Minibinder variants against Cse2/CasB

The target is the type I-E CRISPR-associated protein Cse2/CasB from Eubacteriales.

Target sequence: MSKELYQVTARIIFKLGTRLELSETKAILSRLRNSIGRDVSETVSIWPLVFEEVPLEYLSTSGTPTYQENAILAALQLYALHQQGRSESVHESPGNSVGKALHNIRDLNNTALDRRFNALITSGNFKELTTHLRHLISILKQEKGTKIDYAKLAEDFYWYQMSPESANRMRMRWGQDYYFYQEKEKEGEKDAE

Starting binder sequence: NDDDENDTPEERREKYKLLDVIMDLSLPMGPEEFAELIALLVGAGTSKRIISDAIEAYRLMHQ

All structures and effects on binding described here come from computation, not from experiment.

1. With aspartate in place of Leu27 and valine in place of Ala39, the binder ranks about the same, so the starting design remains the parent sequence. Asp27, on helix 2, makes a salt bridge to target Arg11 where leucine had no lasting contact. Position 39, on helix 3, stays off the interface. Binder Asp24 already pairs with that arginine, which may leave little for a second carboxylate to add.

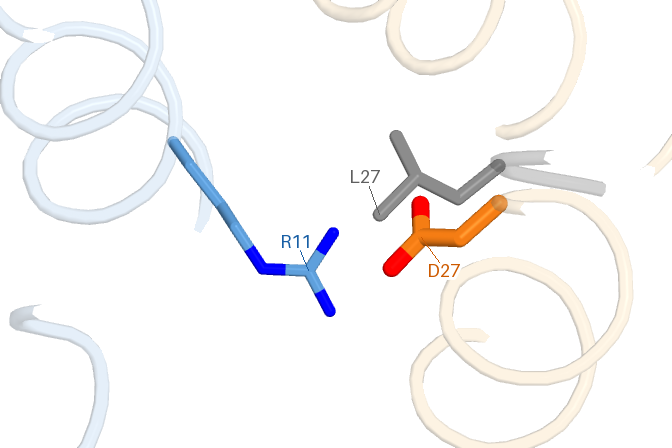
Aspartate in place of binder Leu27 beside target Arg11, with the old side chain gray, the new one orange and the target blue. Dashes in these pictures mark polar contacts in a single prediction; some don't hold up in repeat predictions, and the text doesn't count them.

2. Aspartate in place of Asn1, leucine in place of Arg12 and isoleucine in place of Leu60 are together predicted to improve binding, and all are carried forward. On helix 2, Leu12 gives up a salt bridge to target Glu21 but rests against both Glu21 and Leu22. On helix 4, Ile60 still meets target Phe14 and Ser93, without the backbone hydrogen bond to Gln7. Residue 1 makes no stable contact. Nonpolar packing at position 12 may help, though no mutation is isolated.

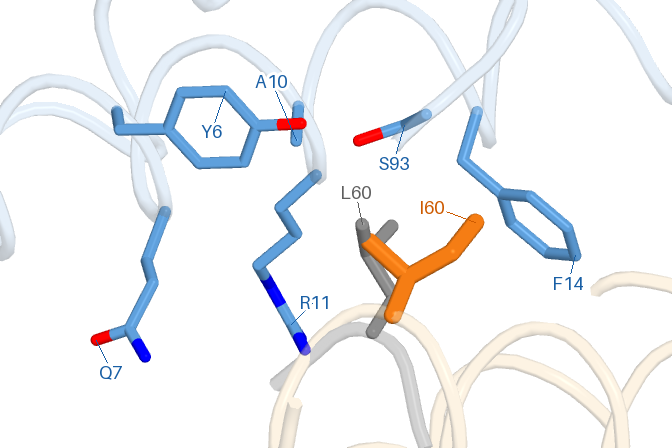
Isoleucine in place of binder Leu60, near target Gln7, Phe14 and Ser93.

3. Leucine in place of Asp53 and asparagine in place of Glu56 give a design that scores far below the parent sequence. In the parent, these helix 4 acids lie by target Phe14, Glu56 packed against it and Asp53 only grazing it and Thr18. The variant cannot be placed reliably, so its contacts offer no explanation.

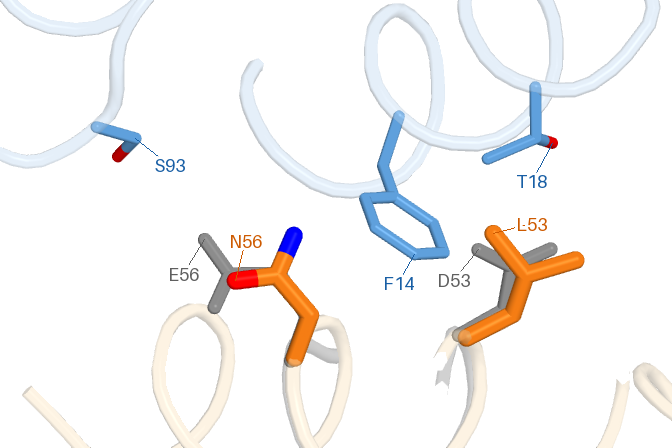
Leucine in place of binder Asp53 and asparagine in place of Glu56, overlaid on the parent pose near target Phe14, Thr18 and Ser93.

4. With tryptophan in place of Pro9 and alanine in place of Met23, both on helix 2, the modelled interaction gets much weaker. Pro9 only brushes target Leu22, whereas Met23 lies across target Arg11, Phe14 and Lys15. Alanine probably leaves that space unfilled, but no dependable pose emerges, and the bulky tryptophan could also contribute.

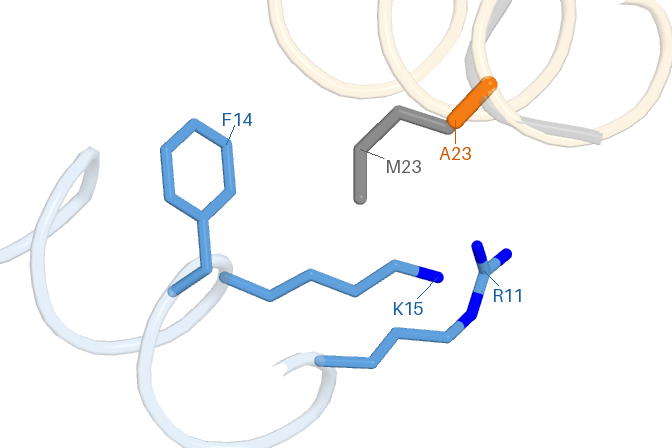
Alanine in place of binder Met23, overlaid on the parent pose with target Arg11, Phe14 and Lys15.

5. Leucine in place of Met23, combined with serine in place of Glu56, ranks far worse. Both original side chains touch target Phe14. Branched leucine may fit less well than flexible methionine, and serine has less reach than glutamate. The variant's position on the target is uncertain, so neither idea can be checked.

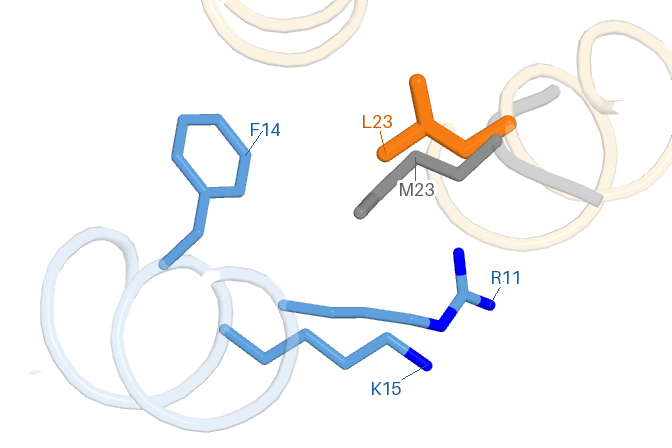
Leucine in place of binder Met23, superimposed on the parent pose beside target Arg11, Phe14 and Lys15.

6. A design with asparagine in place of Asp1 and tyrosine in place of Asp53 scores above the parent sequence and replaces it. Residue 1 remains off the interface. Tyr53 settles against target Phe14 and Thr18, which aspartate hardly reached, while binder Tyr16 loses its packing on that threonine. The larger aromatic surface is a plausible source of the gain.

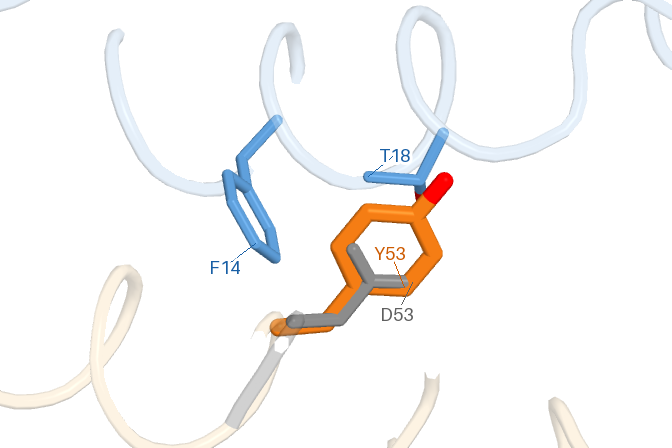
Tyrosine in place of binder Asp53, with target Phe14 and Thr18.

7. Tyrosine in place of Ala57 is predicted to improve binding and joins the parent sequence. Alanine at this helix 4 position touches only target Phe14. Tyrosine keeps that contact, packs against target Arg11 and hydrogen bonds to it. The gain belongs to this single mutation, probably because a ring with a polar tip suits a phenylalanine lying beside an arginine.

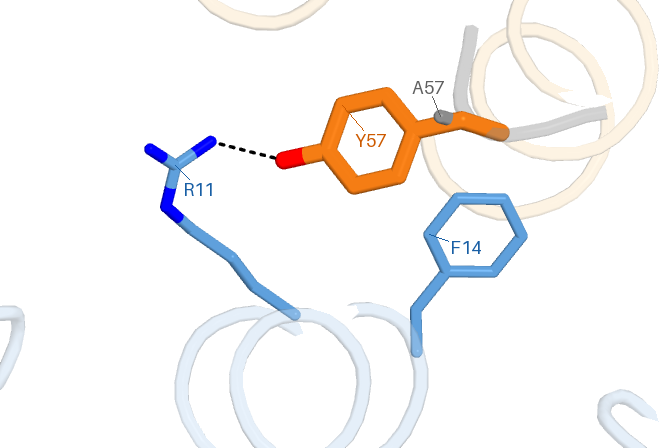
Tyrosine in place of binder Ala57, with target Arg11 and Phe14.

8. Arginine in place of Lys17, valine in place of Ala39 and aspartate in place of Tyr53 leave the ranking essentially unchanged, and the parent sequence stays. Positions 17 and 39 have no lasting contact before or after. Asp53 loses target Phe14 but retains Thr18, whose backbone gains a hydrogen bond from binder Arg49. That bond may compensate, or Tyr53 may matter less once Tyr57 is present.

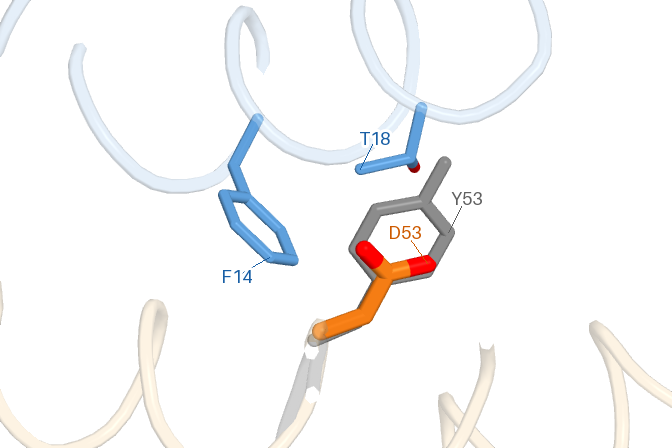
Aspartate in place of binder Tyr53, with target Phe14 and Thr18.

9. Putting leucine in place of Tyr16 and tyrosine in place of Glu56 is predicted to impair binding severely. Tyr16, on helix 2, lies against target Thr18, Arg19 and Leu22 and hydrogen bonds to Glu21 and the Thr18 backbone; leucine keeps only Arg19. Tyr56 retains target Phe14 and adds a hydrogen bond to the Ser93 backbone. The binder shifts, parting its Arg49 from target Glu21 and its Ile60 from target Phe14. Either mutation could drive that movement.

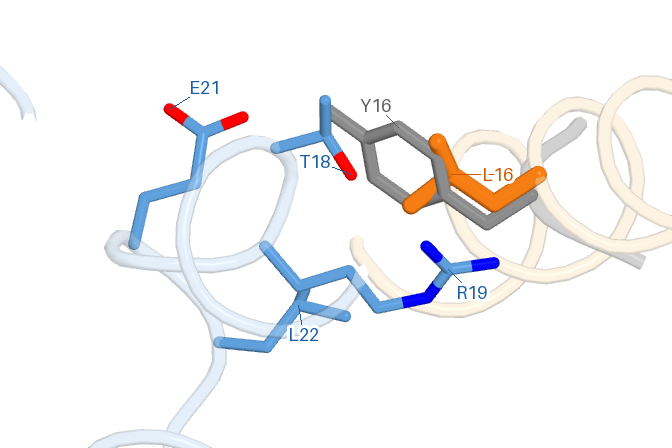
Leucine in place of binder Tyr16, among target Thr18, Arg19, Glu21 and Leu22.

10. With proline in place of Arg13 and glutamate in place of Asp20, the design ranks far worse. In the parent sequence, Arg13 forms a salt bridge to target Glu24, and Asp20 pairs with target Lys15 and Arg19. The variant yields no trustworthy pose. Proline may distort helix 2, and the longer glutamate may misplace its charge.

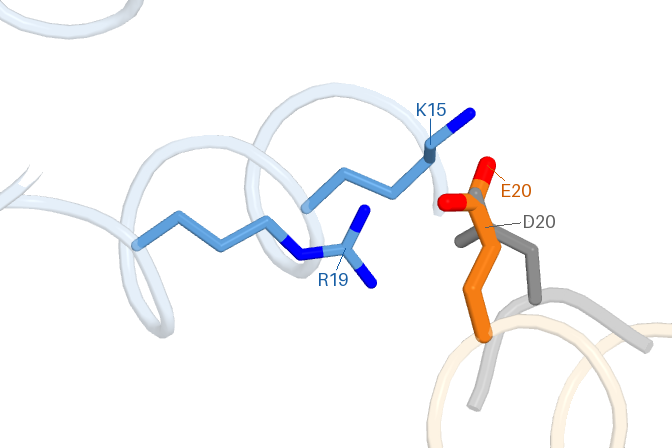
Glutamate in place of binder Asp20, overlaid on the parent pose with target Lys15 and Arg19.

11. The modelled interaction gets much weaker with valine in place of Ile60 and lysine in place of Met61. The shorter Val60 keeps target Ser93 but loses Phe14. Met61 nestles against target Gln7, Ala10 and Arg11, with a backbone hydrogen bond to Gln7, whereas lysine only skims Gln7. Lost nonpolar packing at this end of helix 4 is a likely cause, despite a new contact between binder Gln63 and target Tyr6.

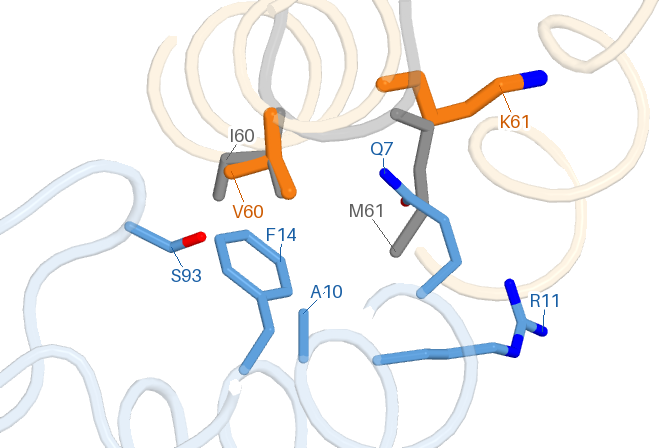
Valine in place of binder Ile60 and lysine in place of Met61, near target Gln7, Ala10, Arg11, Phe14 and Ser93.

12. Tyrosine in place of Leu12 scores below the parent sequence. The ring meets the same target residues, Glu21 and Leu22, but binder Tyr16 loses its hydrogen bond to that glutamate. The extra bulk appears to disturb its surroundings without reaching a new partner.

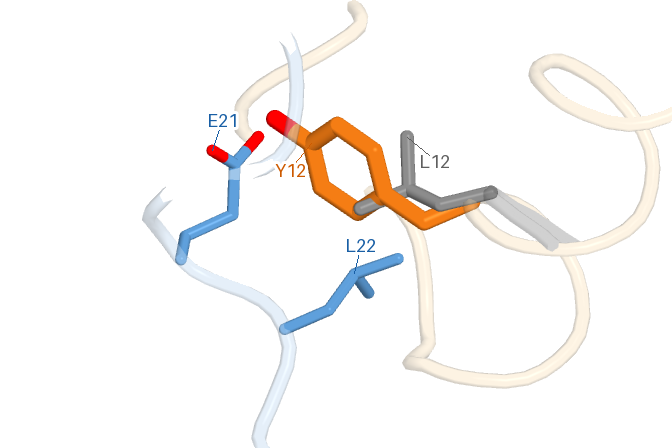
Tyrosine in place of binder Leu12, with target Glu21 and Leu22.

13. With tyrosine in place of Met61, the design ranks worse. Tyrosine still lies against target Gln7, but the backbone hydrogen bond and the contacts with target Ala10 and Arg11 disappear. As lysine also loses them, the site seems to prefer a side chain that is both flexible and nonpolar.

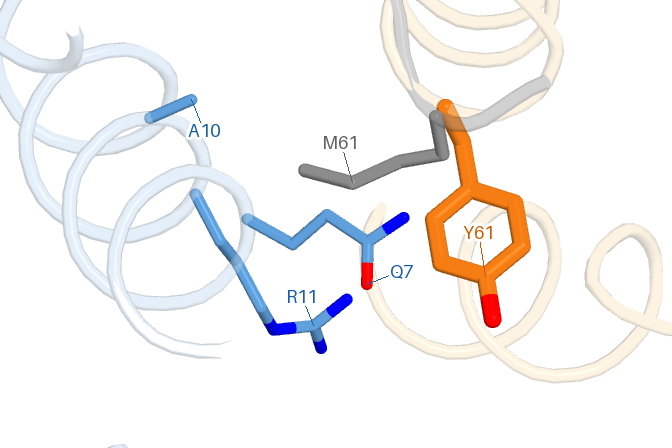
Tyrosine in place of binder Met61, with target Gln7, Ala10 and Arg11.

14. Lysine in place of Tyr16, aspartate in place of Arg49 and isoleucine in place of Gln63 are predicted to impair binding greatly. Lys16 makes hydrogen bonds with target Thr18 and Arg19 but loses Glu21 and Leu22. Asp49 forfeits the salt bridge to target Glu21, while the terminal residue 63 still touches target Pro94. Repulsion may contribute, since a lysine now sits beside an arginine and an acid replaces a glutamate's partner.

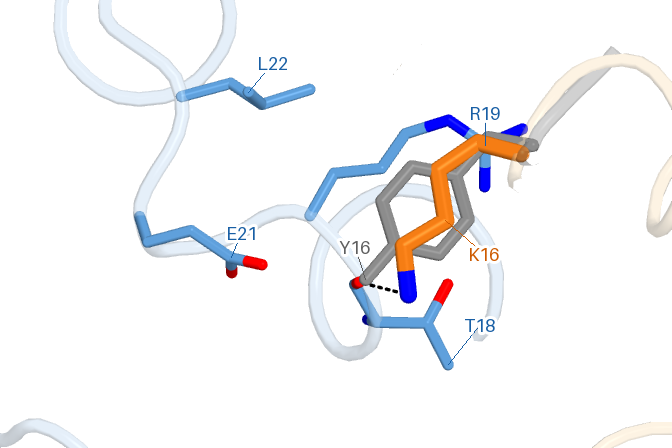
Lysine in place of binder Tyr16, among target Thr18, Arg19, Glu21 and Leu22.

15. A design carrying lysine in place of Arg13, phenylalanine in place of Tyr16 and leucine in place of Met23 scores below the parent sequence. Lys13 loses the salt bridge to target Glu24. Phe16 stays against target Thr18 and Arg19 but loses Leu22 and both hydrogen bonds. Leu23 touches target Phe14 alone, without Arg11 or Lys15. Although binder Arg49 gains a hydrogen bond to the target's Thr18 backbone, each conservative mutation trims contacts, and their costs cannot be separated.

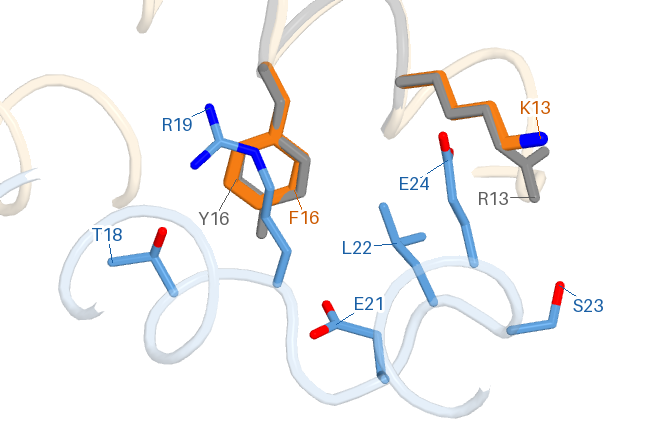
Phenylalanine in place of binder Tyr16 and lysine in place of Arg13, near target Thr18, Arg19, Glu21, Leu22 and Glu24.

16. With methionine in place of Tyr16 and valine in place of Leu19, the modelled interaction gets stronger, and both mutations are kept. Met16 touches only target Arg19, without tyrosine's hydrogen bonds. Binder Val19 just grazes target Phe14, as leucine did, and binder Arg49 loses its salt bridge to target Glu21. These contacts do not explain the gain.

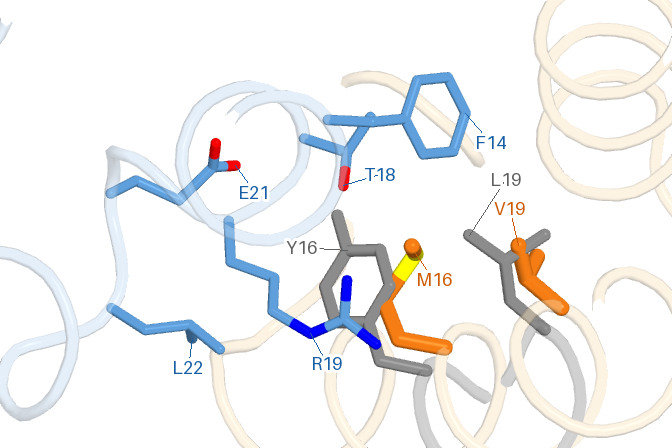
Methionine in place of binder Tyr16 and valine in place of Leu19, near target Phe14, Thr18, Arg19, Glu21 and Leu22.

Design 16 is the best overall and ranks far better than the start, with a confidently predicted interface. It carries Leu12, Met16, Val19, Tyr53, Tyr57 and Ile60.

Final binder sequence: NDDDENDTPEELREKMKLVDVIMDLSLPMGPEEFAELIALLVGAGTSKRIISYAIEYYRIMHQ

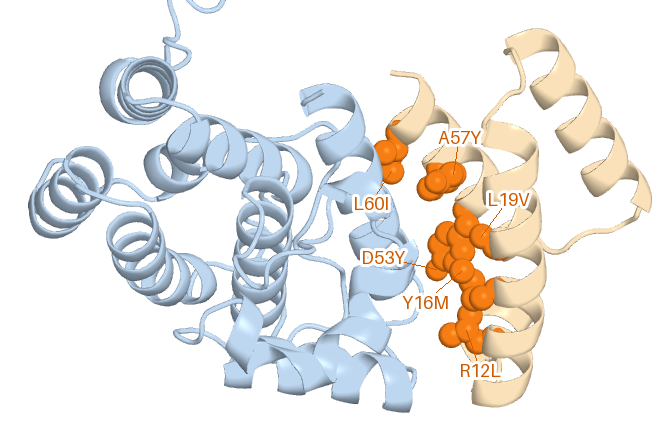
The final complex, with the target pale blue, the binder pale orange and side chains that differ from the start as orange spheres.

The predictions favor a binder whose helices 2 and 4 cover target Phe14 and Arg11. Binder Met23, Tyr53, Glu56, Tyr57 and Ile60 surround the phenylalanine, and Met61 extends the packing to target Gln7 and Ala10. The clearest preferences are tyrosine over alanine at binder position 57, and methionine at 61 and leucine at 12 over tyrosine. Tyr53 appears more dispensable, and position 16 needs no hydrogen bonds when methionine there accompanies Val19. Around this core, binder Arg13, Asp20 and Asp24 pair with target Glu24, Arg19 and Arg11, respectively.

The predictions disfavor every design that replaces binder Arg13, Asp20, Met23, Arg49 or Glu56, shortens Ile60, or puts lysine at 16 or 61, although each of these mutations comes with others. An added salt bridge or hydrogen bond is no assurance of a better rank, so the packing around target Phe14 is the first thing to preserve.